User: The target is a heterokaryon incompatibility domain-containing protein from leotiomyceta: MSFKYDTLDPNQRQIRLLSIHRSIVGRGPIHCSLHTVSLDDSPEFEAISYVWGTEDATEHIFLDGNAFYVKPNVAKALYQLRRKSRRRIVWVDTICINQCDIDERNTQVPLMATIYTTAD

The starting binder is a nanobody: QVQLVESGGGSVQAGGSLRLSCAASGNISSIFQIGWFRQAPGKEREGVAALLWSNGDTYYADSVKGRFTVSLDNAKNTVYLQMNSLKPEDTALYYCAALAIPESDSPPLGGDDFYWGQGTQVTVSA

Backbone model:
Amino acid sequence: MSFKYDTLDPNQRQIRLLSIHRSIVGRGPIHCSLHTVSLDDSPEFEAISYVWGTEDATEHIFLDGNAFYVKPNVAKALYQLRRKSRRRIVWVDTICINQCDIDERNTQVPLMATIYTTAD
Amino acid sequence: QVQLVESGGGSVQAGGSLRLSCAASGNISSIFQIGWFRQAPGKEREGVAALLWSNGDTYYADSVKGRFTVSLDNAKNTVYLQMNSLKPEDTALYYCAALAIPESDSPPLGGDDFYWGQGTQVTVSA
């Protein structure tokens, strides 16, 4: 089964946040879970503001137990955050927005300024 | 809540073998990863072997790779650590640890929780 996004409710200002899980042995692959939250609940998270470039999404992570392909720079950022970030709760547009859903993109992209100003 | 009960520690001469067991109970569905830490006197606790609950993939610290094997019996919810070719530097208190992820539609949690066993002593004499 491939990964599938749950629906966001734009009337509730919902976004997805990514939890990066710890590892008992520090070199395991990246495992993450997605969580839907409302911006109105004052969630605590870091937003990744990085220009990901034009490289193909050739690296995989596990998202809710499923392989999910990301650009190498995204994977590198997630490895660093797994080591360094106290919370390991992040927003990253290429993962937290369903890029194949045009209606979702139309409601999520306008929220991006708010997401970055709400982030830690 | 997850409870972990270890067994199998003891004393052995260098070159010998031991097998540790860790029975998991409670909210098993929340377990994402399970494995073993060890702590030698005067040193920090270190992760030595781990198993991903969902697919059985295993990971090892360099110091034990090739000598230690972690495995899971799904029917018994029991994780084993087979320790072969033991060395005096493997002497430590060994802890079973489970990494749990609570299921929630609420705001995200501040991270994963570790659950720990009581520890079992492994002593390897020269």

Where does it sit?

Advisor: All structures and binding outcomes here are computed, not measured. The nanobody covers the target's H21–P29 loop and nearby strand residue H31. Binder Q33, F37 and A50 surround target I24, Y59 lies against target V25, G28 and P29, and framework D62 forms a salt bridge with target R27. CDR3 meets target H21 and R22.

User: What does Q33H/P108Q do to the binder?

Advisor: Predicted binding is about the same, so the starting design remains the current lead. In CDR1, H33 still touches target I24 but loses glutamine's hydrogen bond to its backbone. CDR3 position 108 makes no lasting contact either way.

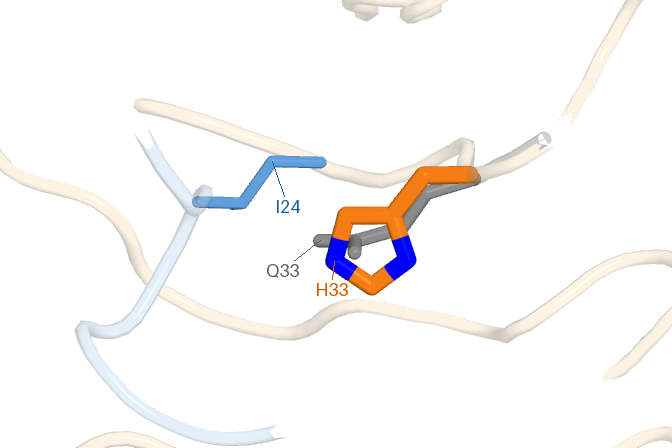
Q33H beside target I24, with the old side chain gray, the new one orange and target residues blue. Only one of the repeated predictions is pictured each time, with dashes for its possible hydrogen bonds; the text follows the consensus of the predictions, so the two can differ.

User: And F32Y/L52I?

Advisor: The pair is computed to be neutral and is not kept. In CDR1, Y32 retains contact with target H21 and H31, adding a hydrogen bond to the R22 backbone. In CDR2, isoleucine meets target H31 as leucine does.

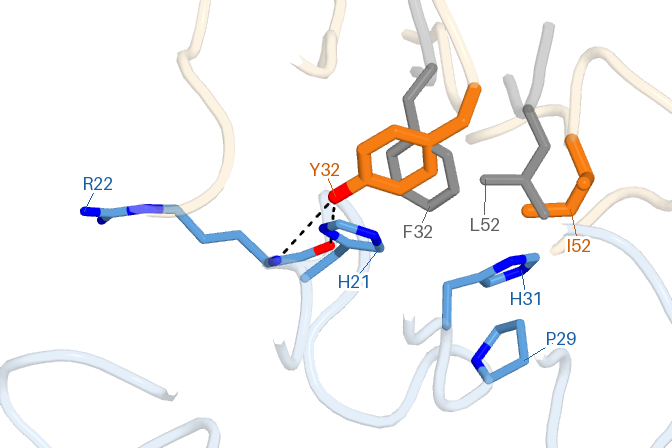
F32Y/L52I with target H21, R22, P29 and H31.

User: What about E103P/P108D?

Advisor: This mutant is predicted to bind more tightly and becomes the current lead. The contacts don't explain why: neither residue at 103 steadily engages the target, and D108 only grazes target R87. Relocating a proline may favor a useful CDR3 shape.

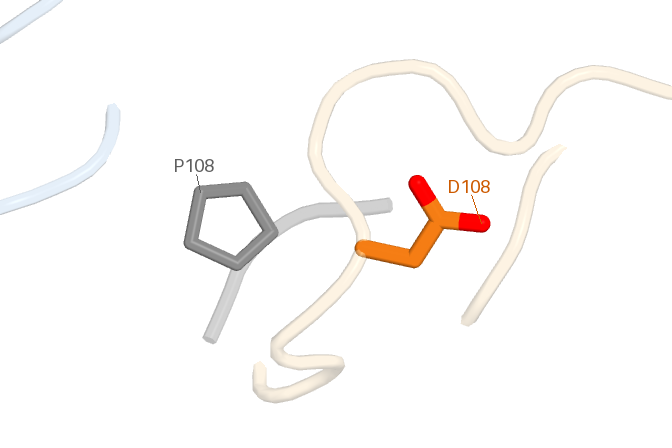
P108D, with no target residue close enough to draw.

User: How does G35D/G110H fare?

Advisor: It brings a large predicted loss. In the current lead, CDR1 G35 brushes target I24, and CDR3 G110 brushes target R86, R87 and I89. The mutant cannot be placed reliably, so contacts offer no explanation, though position 35 may have little room for a side chain.

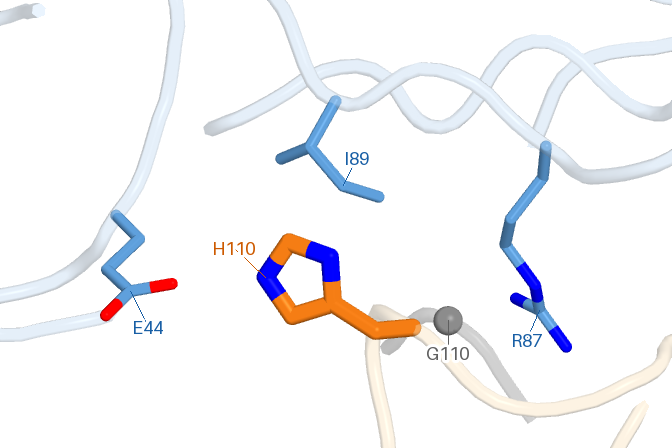
G110H with target E44, R87 and I89.

User: And G35I/L52V/G110E?

Advisor: This mutant is predicted to bind far more weakly, and its placement is also uncertain. It replaces the same glycines and shortens binder L52, which touches target H31 in the current lead. Crowding at 35 is again plausible, but no mutation is isolated.

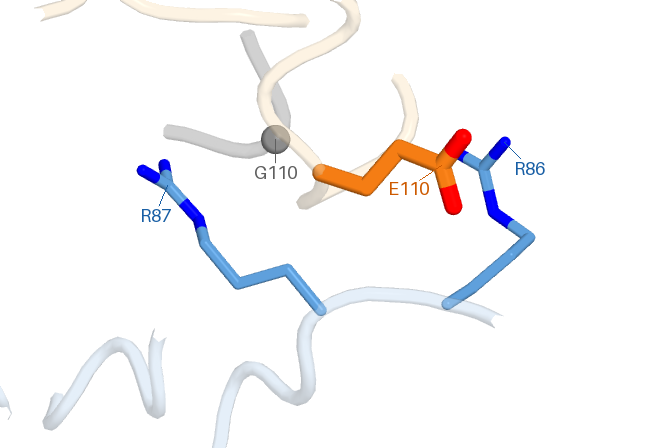
G110E overlaid on the current lead's pose, with target R86 and R87.

User: What happens with L52S/S104R/L109K?

Advisor: Predicted binding hardly changes, and the current lead stays. In CDR3, R104 replaces a faint touch on target H35 with salt bridges to D6 and D64. However, S52 loses target H31, and K109 only skims H35 and V37, whereas leucine rests against H35 and I89. New charge pairs may offset lost packing.

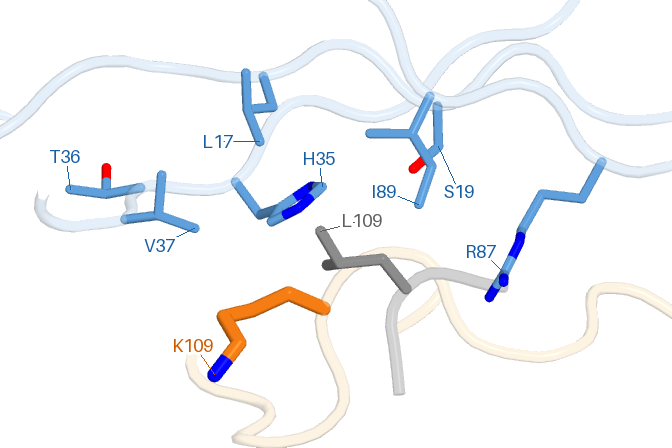
L109K with target residues including H35, V37 and I89.

User: What about Y59W/I101K/F114T?

Advisor: These mutations are predicted to diminish binding greatly. In CDR2, W59 keeps target R27, G28 and P29 and adds V25. In CDR3, K101 loses isoleucine's contact with target H21, while T114 trades phenylalanine's contact with I24 for a hydrogen bond to R22. Removing two hydrophobic side chains may outweigh those additions.

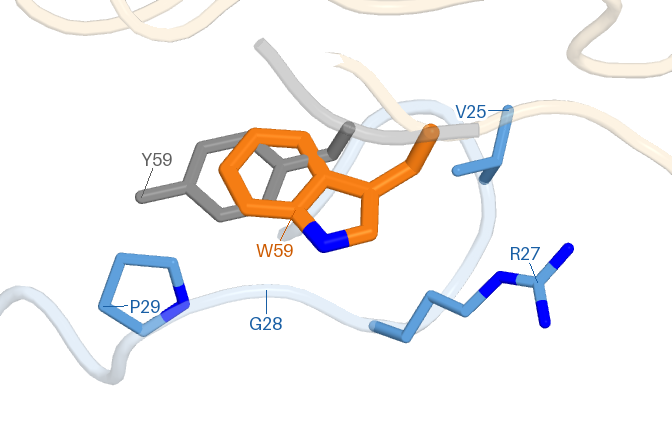
Y59W with target V25, R27, G28 and P29.

User: And Q33L/G110L?

Advisor: The pair is computed to be unfavorable. L33 touches target I24, but its side chain cannot hydrogen-bond to the backbone, while L110 gains contact with target I89. The pose shifts, and binder D62 loses its salt bridge to target R27. The Q33H mutant tolerates losing the same hydrogen bond, so that alone seems insufficient as a cause.

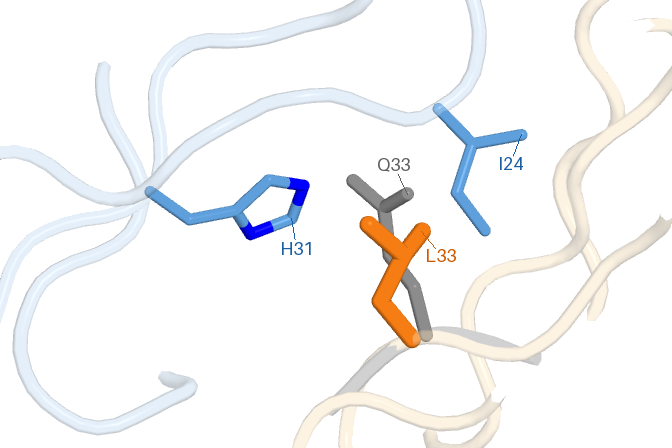
Q33L with target I24 and H31.

User: What does I101T/L109F do?

Advisor: It leaves predicted binding essentially unchanged and is set aside. T101 preserves the contact with target H21. The larger F109 reaches target L17, S19 and V37 as well as H35 and I89, so broader contact need not mean improvement.

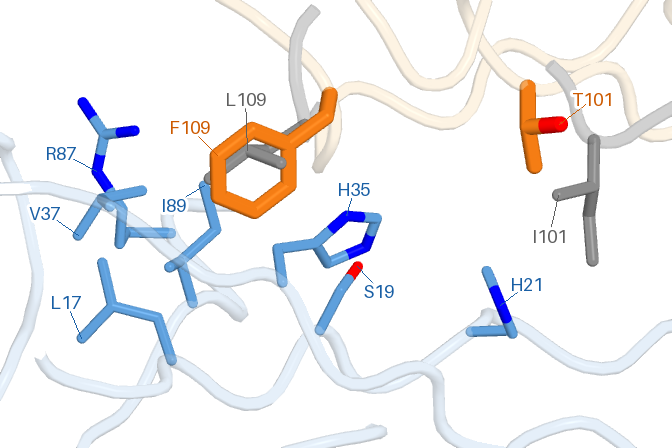
I101T/L109F with target residues including L17, H21, H35 and I89.

User: How about Q33E/G110Y?

Advisor: This is a predicted gain, giving a new current lead. E33 keeps glutamine's packing and backbone hydrogen bond with target I24. Where glycine hardly reaches the target, Y110 lies against E44 and I89 and hydrogen-bonds to the E44 backbone. A ring with a polar tip plausibly suits this mixed surface, though either mutation could contribute.

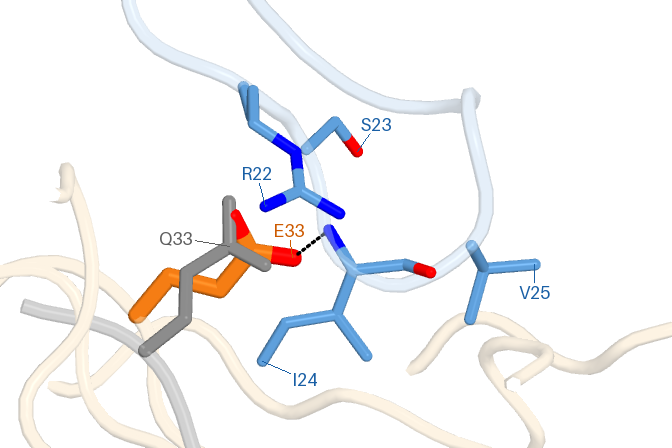
Q33E with target R22, S23, I24 and V25.

User: And F32Y/G35P?

Advisor: The mutant is predicted to bind more weakly. Y32 keeps target H31 and adds H21 and a hydrogen bond to the R22 backbone, while P35 presses against target I24. The pose shifts, and binder A50, L52 and Y59 lose target I24, P29 and G28, respectively. Since F32Y appears in a neutral mutant, proline is the likelier cause.

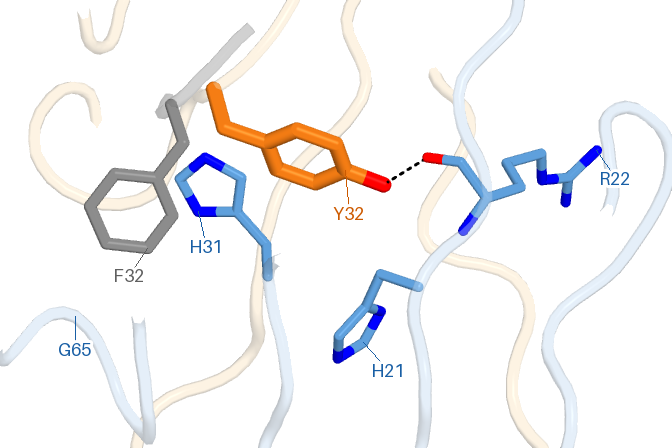
F32Y with target H21, R22, H31 and G65.

User: What comes of F32V/D113S?

Advisor: Neither gain nor loss is predicted, so the current lead stands. The smaller V32 still reaches target H31. In CDR3, S113 keeps a hydrogen bond to target H21 but gives up aspartate's contacts with R22.

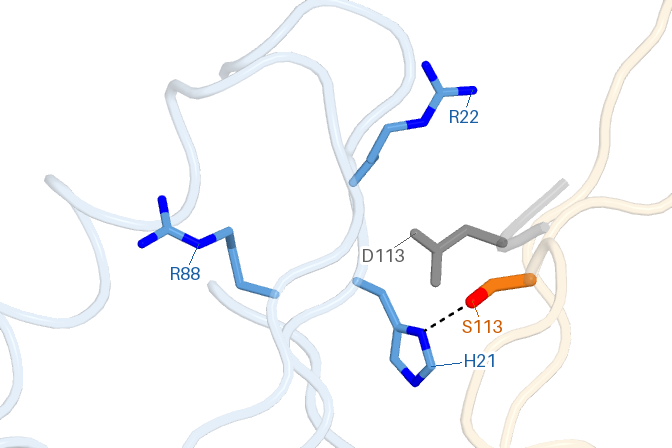
D113S with target H21, R22 and R88.

User: And F32G/L52I/A100V?

Advisor: Together they are predicted to boost binding, and this mutant becomes the current lead. G32 nearly lets go of target H31, I52 adds target F62 to its P29 contact, and CDR3 position 100 still has no steady partner. Binder E33 gains a hydrogen bond to target H31, and P102 settles against target H21 and S33. Removing the ring may let these neighbors approach, but the mutations' effects cannot be separated.

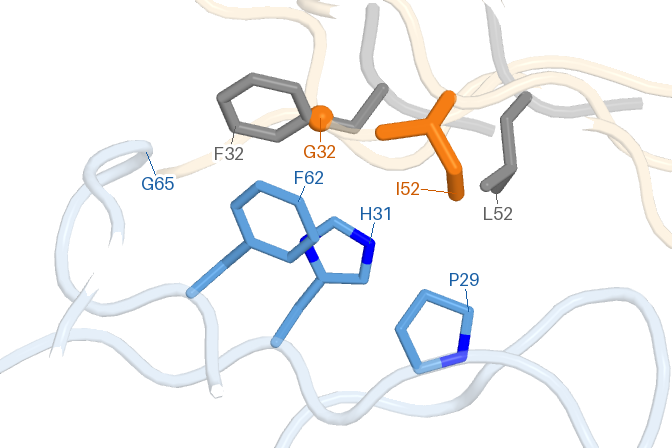
F32G/L52I with target P29, H31, F62 and G65.

User: What about I101L/D113S?

Advisor: It is computed to be strongly unfavorable. Position 101 moves from target D64 to H21 and H31. S113 loses aspartate's hold on target H21, R22 and R87, including the R22 salt bridge, and binder P102 loses its contacts too. D113S appears in an earlier neutral mutant, so either aspartate matters more now or leucine may disturb the loop.

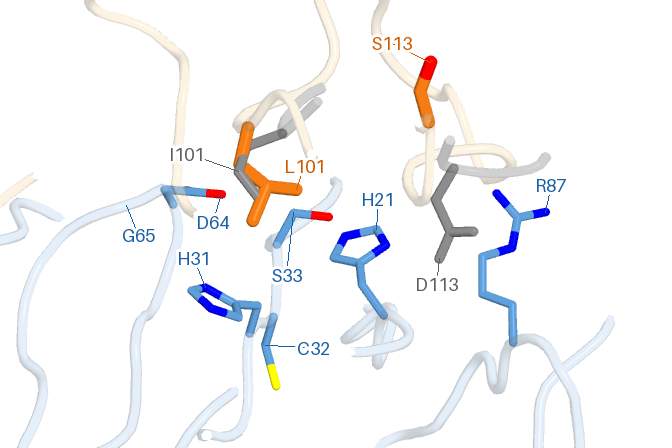
I101L/D113S with target residues including H21, H31, D64 and R87.

User: And L109I/G111T?

Advisor: The result is a predicted loss. Both CDR3 positions keep their backbone hydrogen bonds to target R87, and I109 still meets target H35. However, binder D113 loses its salt bridge and other contacts with target R22. The beta-branched side chains may reshape the loop.

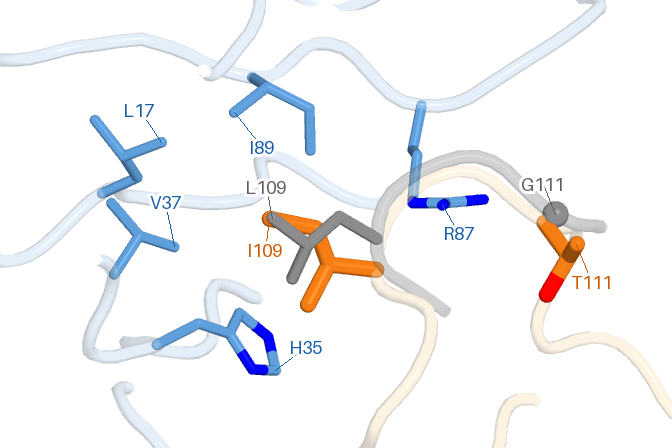
L109I/G111T with target L17, H35, V37, R87 and I89.

User: Which design is best overall?

Advisor: The one carrying F32G/Q33E/L52I/A100V/E103P/P108D/G110Y, which is predicted to bind far more tightly than the start, with a confidently modelled interface: QVQLVESGGGSVQAGGSLRLSCAASGNISSIGEIGWFRQAPGKEREGVAALIWSNGDTYYADSVKGRFTVSLDNAKNTVYLQMNSLKPEDTALYYCAALVIPPSDSPDLYGDDFYWGQGTQVTVSA

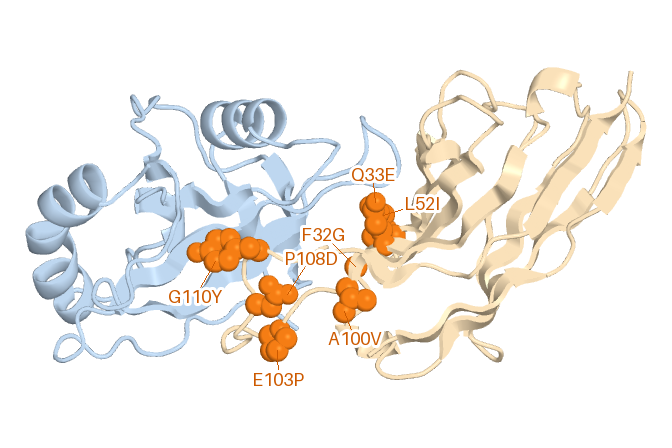
The final complex, with the target pale blue, the binder pale orange and side chains differing from the start as orange spheres.

User: What does this target want from a binder?

Advisor: The predictions favor hydrophobic cover for target I24 from binder F37, A50 and F114, with E33 hydrogen-bonding alongside. Aliphatic I52 and aromatic Y59 cover target P29. In CDR3, nonpolar L99, P102 and L109 meet the target's histidines, and Y110 offers a ring and hydroxyl to the target's E44 and I89 patch. Acidic residues answer the target's arginines: D62 pairs with R27, and D112 and D113 with R22. Binder position 32 needs no ring.

The predictions argue against replacing binder G35, making 101 and 114 polar together, or making CDR3 changes that pull D113 out of its salt bridge. Each caution is inferred from mutations made in combination.